Interviewer: Which surface does this minibinder cover on its target, a TM0996/MTH895 family glutaredoxin-like protein?

The target sequence: MKDIRVFGPGCGRCQQAYELVLRVVDRLGFEADVRKVDDMLEMLRLNVLATPTIVVDGEVKFAGRVPSEAELERSLNA

The starting binder, 86 residues long: SRRRLRELEREFHRKHRALERAVARFKRESPDREAYRRFASAARNLKETYEGGVLFRDDLEALQENIEFLIMIVDLAIRLIEEALQ

Here is the predicted structure of the unmutated complex.
């Protein structure tokens, strides 16, 4: 089961990234724990300062942008 | 559109200079060297993130949103420093 965290305030591109992750995970049909993280203090302490940032199993996959669906699929299959 | 970006850039630089001053004050007034290192590192990382993001982005709306977020984090960092000096 993959741990996927989407970091950023809960508006605009960060919400778009979160919804994209949910769609791709559902379409690929694997188990994932997908969470939004919008706590600025936590983000500062983790040095996650680009938004949105997508972290899969502790590894930063995308920072500061919403990936394409194809990019996200490739990163989740790797 | 470009006017808003210039305003945000000016605001970021102004706020980041204020953060640098707060970090310097903390270094002078507090014996807590670990907290100083964390605050100084945060100030550097904020500036590096800003510089990396601003110079190479094609999406004006995304760039503006990122700078707005960084400004909020700079403000948070300043408040944390001020609270730690209480």
């Amino acid at each position: 089961m993959k741990d996927i965290r989407v970091f950023g305030p809960g508006c605009g591109r960060c919400q778009q990234a979160y919804e994209l992750v949910l769609r791709v995970v559902d379409r690929l049909g694997f188990e994932a724990d997908v969470r939004k993280v919008d706590d600025m203090l936590e983000m500062l302490r983790l040095n996650v300062l680009a938004t949105p940032t997508i972290v899969v199993d502790g590894e930063v996959k995308f920072a500061g942008r919403v990936p394409s669906e194809a990019e996200l699929e490739r990163s989740l299959n790797a | 559109s470009r006017r808003r970006l210039r305003e945000l850039e000016r605001e970021f630089h102004r706020k980041h200079r204020a953060l640098e001053r707060a970090v310097a004050r903390f270094k002078r007034e507090s014996p807590d060297r670990e907290a100083y290192r964390r605050f100084a590192s945060a100030a550097r990382n904020l500036k590096e993130t800003y510089e990396g993001g601003v110079l190479f982005r094609d999406d004006l709306e995304a760039l503006q949103e990122n700078i707005e977020f960084l400004i909020m984090i700079v403000d948070l960092a300043i408040r944390l420093i001020e609270e730690a000096l209480q």

Designer: It covers a largely hydrophobic patch around target M40, M43, L44 and L49, bordered by polar N47 and charged R13. All structures and binding changes here are computed, not measured.

Interviewer: The best design so far is our reference, beginning with this one. Is the F69A, L80A mutant a weaker or stronger partner?

Designer: Far weaker, by prediction. In binder helix 3, F69 nestles among target P9, M40, M43, L49 and T51, while L80 only grazes the target. The mutant has no reliable pose. Losing the ring is a plausible cause, but the substitutions aren't separated.

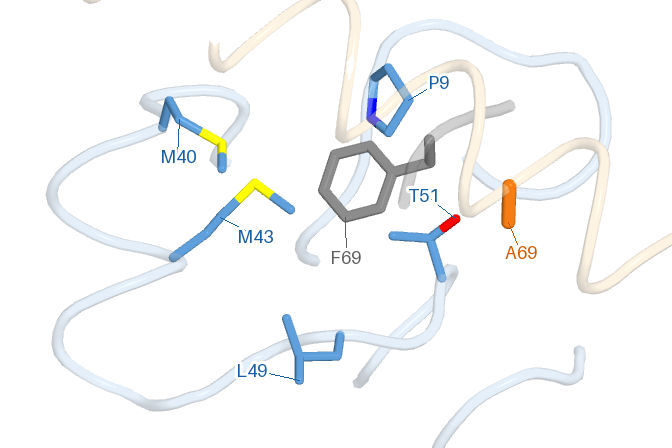
F69A near target P9, M40, M43, L49 and T51, with the old side chain gray, the new one orange and target residues blue. In every panel, a dashed line is a polar contact in that particular model; the text goes by what most predictions agree on, which may be fewer bonds.

Interviewer: Does binding get worse or better with N45L?

Designer: Much worse, as modelled. N45, in helix 2, hydrogen-bonds to target N47. Leucine's side chain cannot, which may be why no convincing complex emerges.

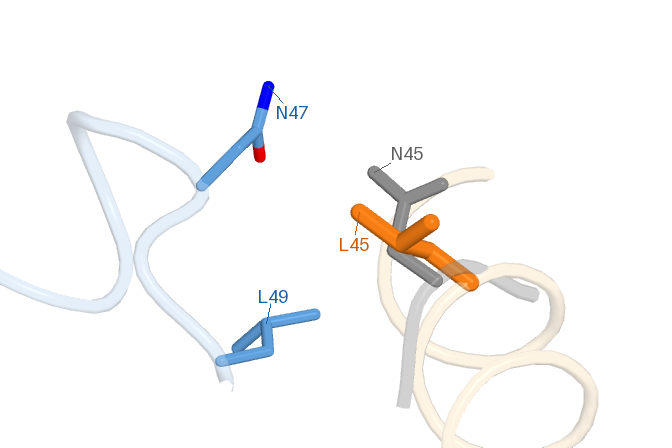
N45L beside target N47 and L49.

Interviewer: Assess whether I73M damages binding.

Designer: It doesn't; predicted binding improves greatly. I73, in helix 3, rests on target M40 and L44. Methionine keeps both and reaches target M43, probably because it is longer and more flexible. Binder F69 also gains target A50 and binder L80 settles on target L41, though binder A62 leaves target R13. This becomes the reference.

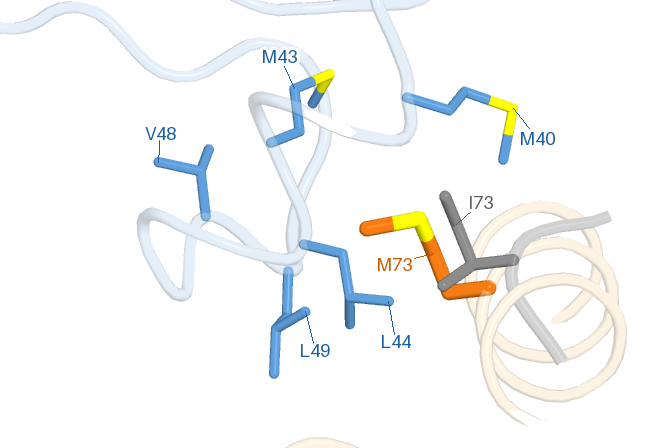
I73M among target M40, M43, L44, V48 and L49.

Interviewer: How would you describe the impact of L80I?

Designer: Strongly negative, in the prediction. Leucine lies against target L41, which isoleucine only brushes, and binder N66 loses a hydrogen bond to the target T51 backbone. Branching nearer the main chain may shorten the reach.

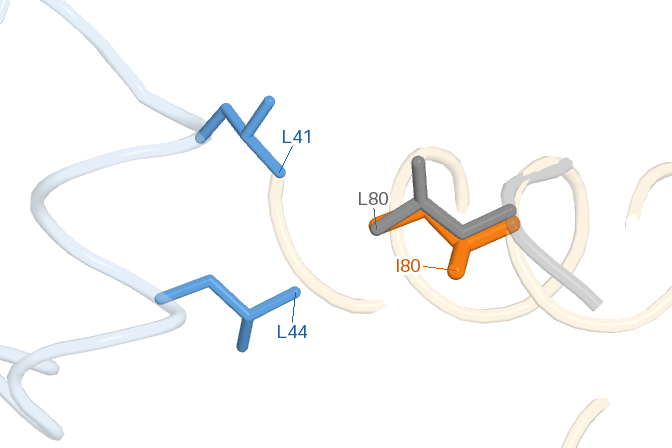
L80I beside target L41 and L44.

Interviewer: Is the V54T mutant a weaker or stronger partner?

Designer: Apparently neither, as computed. Neither side chain at this loop position holds a lasting target contact, which may explain the tolerance. Binder E61 gains contact with target R13, but the reference stays.

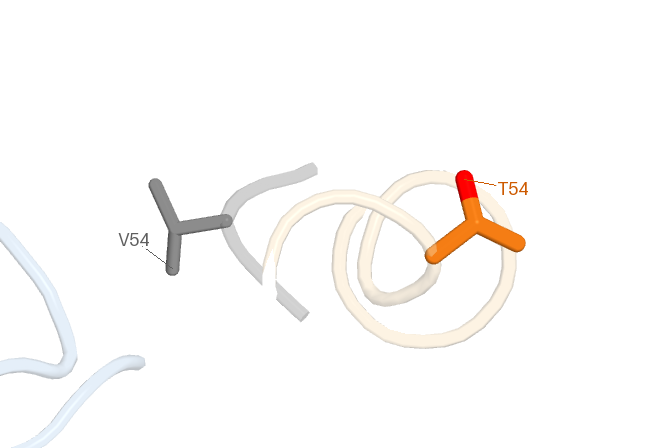
V54T, with the old binder laid onto the new pose and no target residue close enough to draw.

Interviewer: Does binding get worse or better with E61S and E65R together?

Designer: Far worse, the prediction says, with no dependable pose. In helix 3, E65 forms a salt bridge with target R13, which binder E61 skims. Removing both acids and adding a positive charge could turn attraction into repulsion, though each substitution's share is unknown.

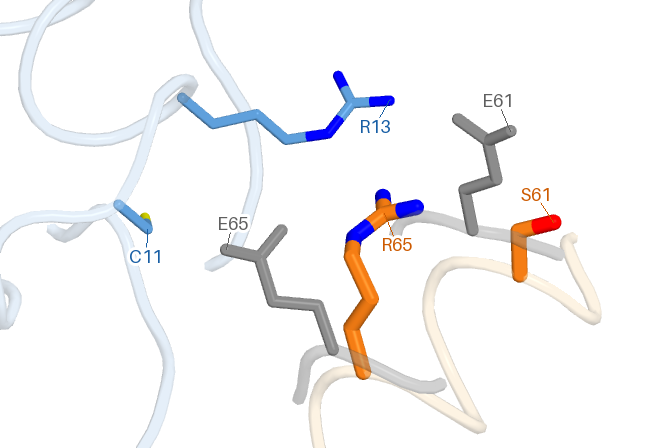
E61S and E65R near target C11 and R13.

Interviewer: Assess whether A62R damages binding.

Designer: It does; modelled binding suffers badly. A62, in helix 3, lightly touches target R13 and G64. The mutant cannot be placed with confidence, perhaps because arginine brings bulk and like charge beside target R13.

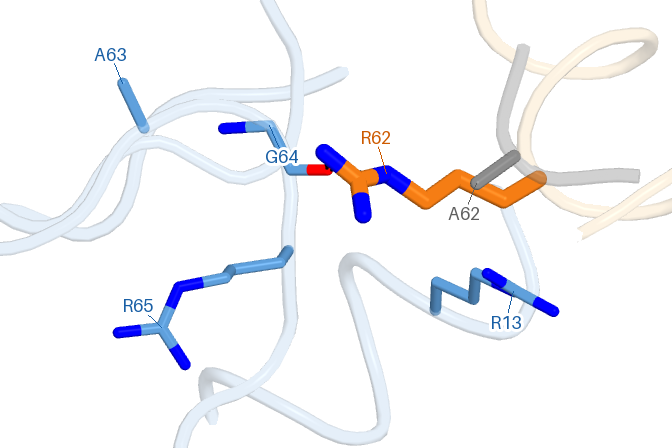
A62R near target R13, A63, G64 and R65.

Interviewer: What is the impact of L80V?

Designer: Sharply negative, as predicted. Valine hardly reaches target L41, and binder N66 again loses its bond to target T51, although binder F56 gains target R65. Like isoleucine, valine seems to lack leucine's reach.

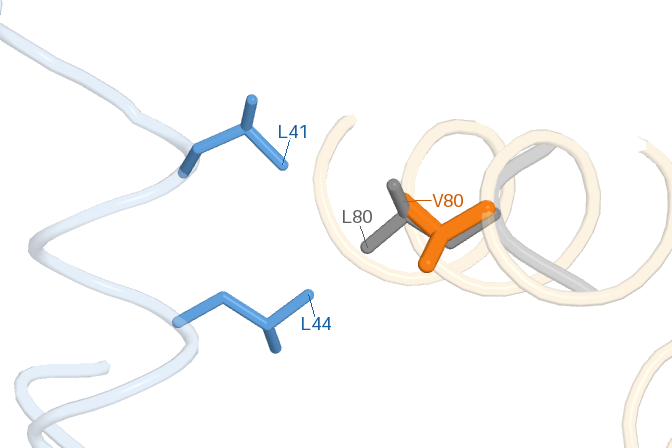
L80V beside target L41 and L44.

Interviewer: Does L76W make a weaker or stronger partner?

Designer: A much weaker one is expected. L76, in helix 3, fits against target M40, L41 and L44. Tryptophan gives no trustworthy pose, so its ring may be too large for that space.

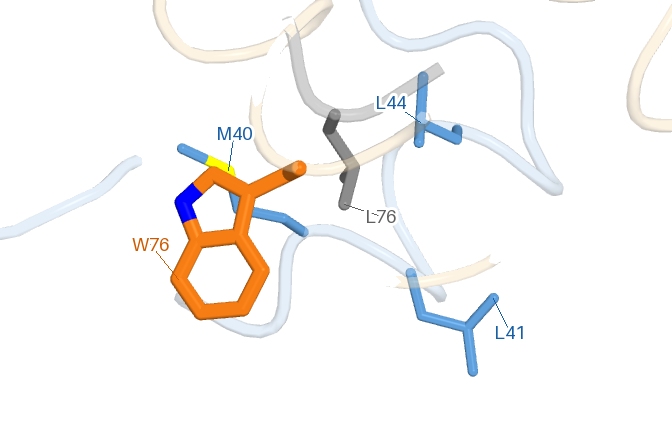
L76W among target M40, L41 and L44.

Interviewer: Is binding worse or better with T49I?

Designer: Far worse, by computation. Binder T49, in helix 2, leans on target L49. Isoleucine might seem a natural neighbour for leucine, yet no settled complex results. The contacts don't explain why.

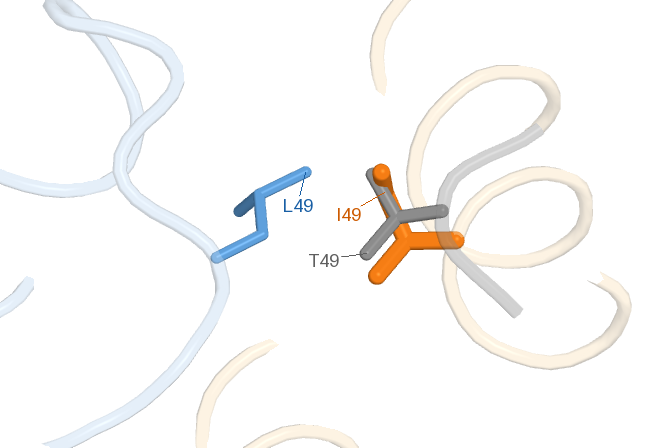
Binder T49I beside target L49.

Interviewer: Assess whether L46I damages binding.

Designer: It doesn't; predicted binding improves. This helix 2 position touches target L49 before and after. Binder M73 now reaches that leucine too, and binder A62 regains target R13, suggesting that the new shape helps other residues settle. The reference now carries I73M and L46I.

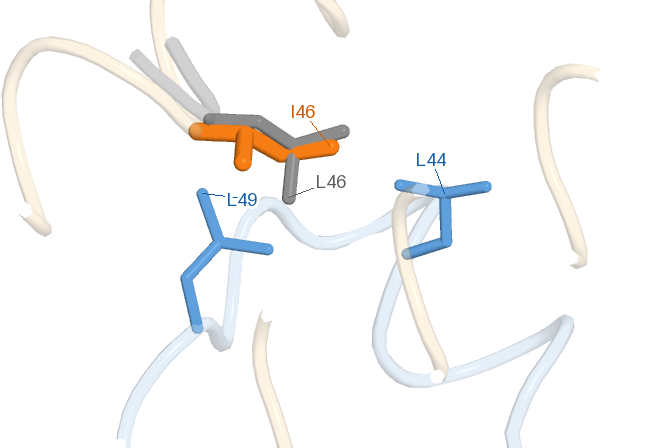
L46I near target L44 and L49.

Interviewer: How would you describe the impact of M73W with L80I?

Designer: Heavily negative, as modelled, with no credible pose. Binder M73 spans target M40, M43, L44 and L49, and binder L80 meets target L41. Tryptophan may crowd the patch, but L80I alone fares badly in the previous reference, so M73W cannot be judged separately.

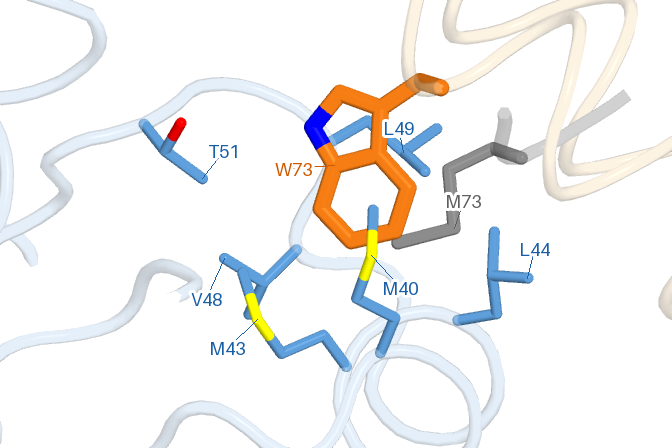
M73W among target M40, M43, L44, V48, L49 and T51.

Interviewer: Is the F69R mutant a weaker or stronger partner?

Designer: Far weaker, the prediction indicates. The ring contacts target P9, M40, M43, L49, A50 and T51. Arginine leaves the pose uncertain, probably because burying a charge in this mostly nonpolar site is costly.

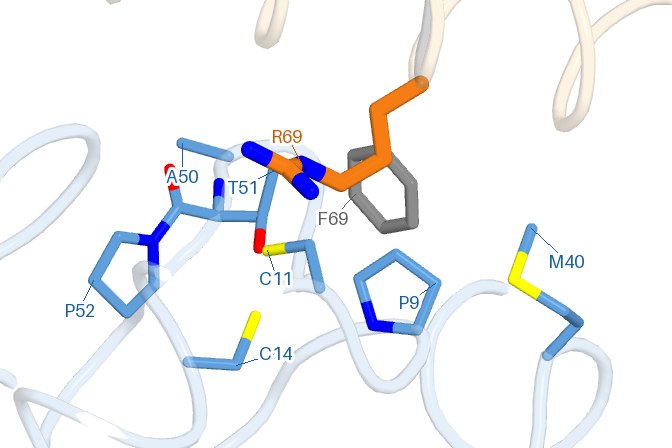
F69R laid onto the earlier design's pose, near target P9, C11, C14, M40, A50, T51 and P52.

Interviewer: Does binding get worse or better with A62W?

Designer: Much worse, as computed. Alanine sits against target R13, whereas tryptophan hydrogen-bonds to the target G64 backbone. Binder N66 loses its bond to target T51, so the bulk may disturb its neighbours.

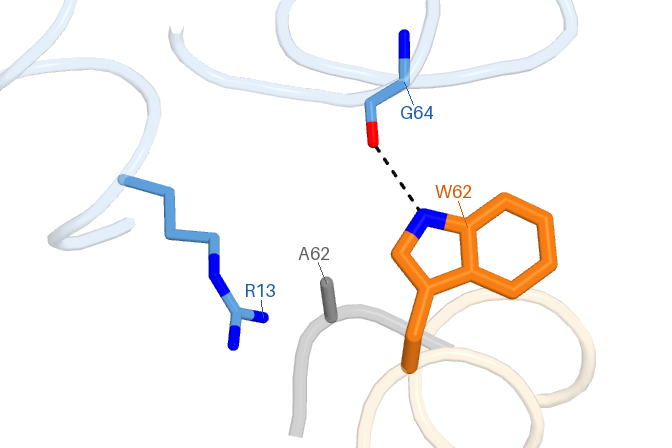
A62W beside target R13 and G64.

Interviewer: Assess whether N45R with N66D damages binding.

Designer: It does; expected binding suffers greatly. R45 keeps the hydrogen bond to target N47. In helix 3, N66 bonds to the backbone of target T51 and G64, but aspartate pairs with target R13 instead. Binder D59 and E61 lose their salt bridges to that arginine, and binder L70 leaves target L49. The new acid may disrupt the polar network, though neither substitution is isolated.

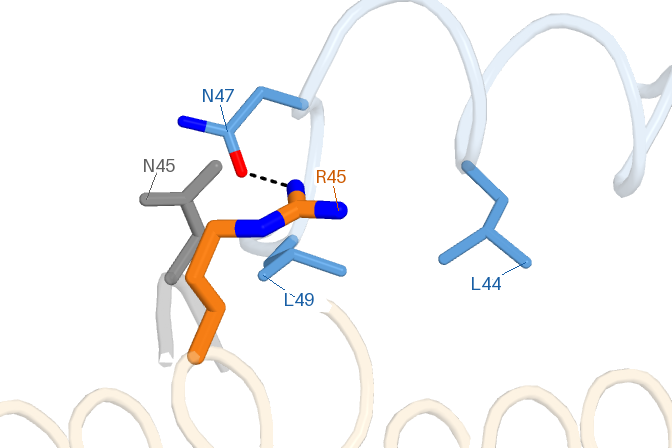
N45R near target L44, N47 and L49.

Interviewer: What is the impact of A62Y?

Designer: Strongly negative, by prediction. Tyrosine keeps alanine's contact with target R13, adds a hydrogen bond to it and touches target R65. Those gains don't explain the result, but arginine, tryptophan and tyrosine together suggest that this position needs a small residue.

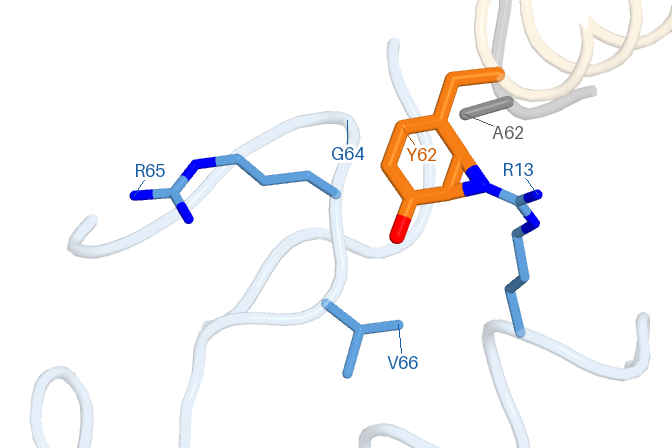
A62Y near target R13, G64, R65 and V66.

Interviewer: Is the V54T, F56P mutant a weaker or stronger partner?

Designer: Stronger, it appears from the modelling. In the binder loop, position 54 moves from target A50 to A63, and position 56 from target R65 to G64. V54T alone is neutral in an earlier reference, which points to proline, perhaps stiffening the loop, or to the combination. Both join the reference.

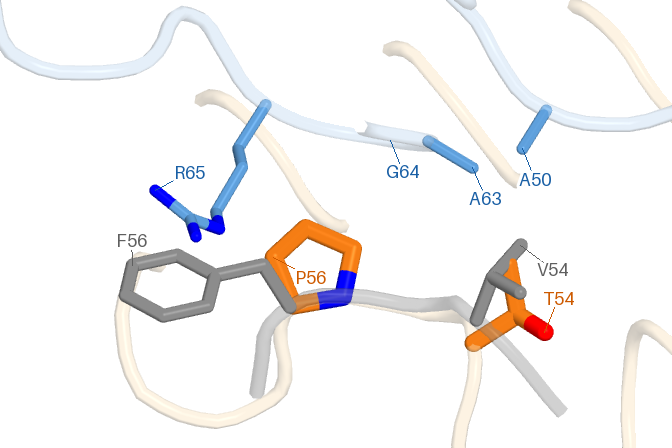
V54T and F56P near target A50, A63, G64 and R65.

Interviewer: Is binding worse or better with N66M and M73I?

Designer: Far worse, as predicted. Position 66 trades its backbone hydrogen bonds for packing against target A50 and T51, while position 73 loses target M43 and L44. Binder E61 also loses its salt bridge to target R13. Returning to isoleucine probably undoes the earlier gain, leaving the share of N66M unclear.

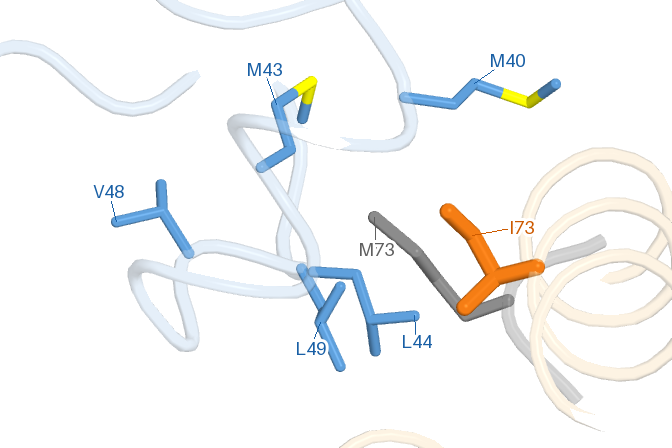
M73I among target M40, M43, L44, V48 and L49.

Interviewer: Which design is best overall?

Designer: The one carrying L46I, V54T, F56P and I73M. It is predicted to bind far better than the start, with a confidently modelled interface.

Its sequence: SRRRLRELEREFHRKHRALERAVARFKRESPDREAYRRFASAARNIKETYEGGTLPRDDLEALQENIEFLIMMVDLAIRLIEEALQ

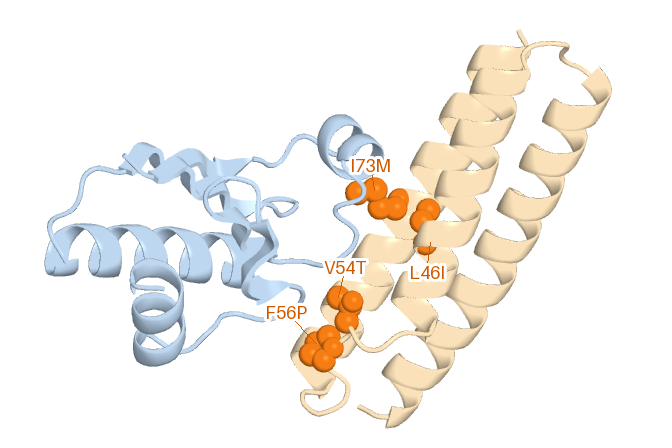
The final complex, with the target pale blue, the binder pale orange and side chains that differ from the start as orange spheres.

Interviewer: What does this target want from a binder?

Designer: The predictions favor closely fitted hydrophobic side chains along binder helix 3: phenylalanine at 69 and flexible methionine at 73 over target M40, M43 and L49, with leucines at 76 and 80 toward target L44 and L41. From helix 2, they favor isoleucine at 46 and threonine at 49 against target L49.

Around that core, they favor binder N45 facing target N47, binder N66 bonding to the target backbone, and the binder acids D59, E61 and E65 around target R13. Alanine suits binder position 62, and the loop does best with T54 and P56 together.

In the binder, they disfavor bulk at 62 or 76, arginine at 69, leucine at 45, isoleucine at 49, and isoleucine or valine at 80. The paired substitutions that remove the acids or replace N66 also fare poorly.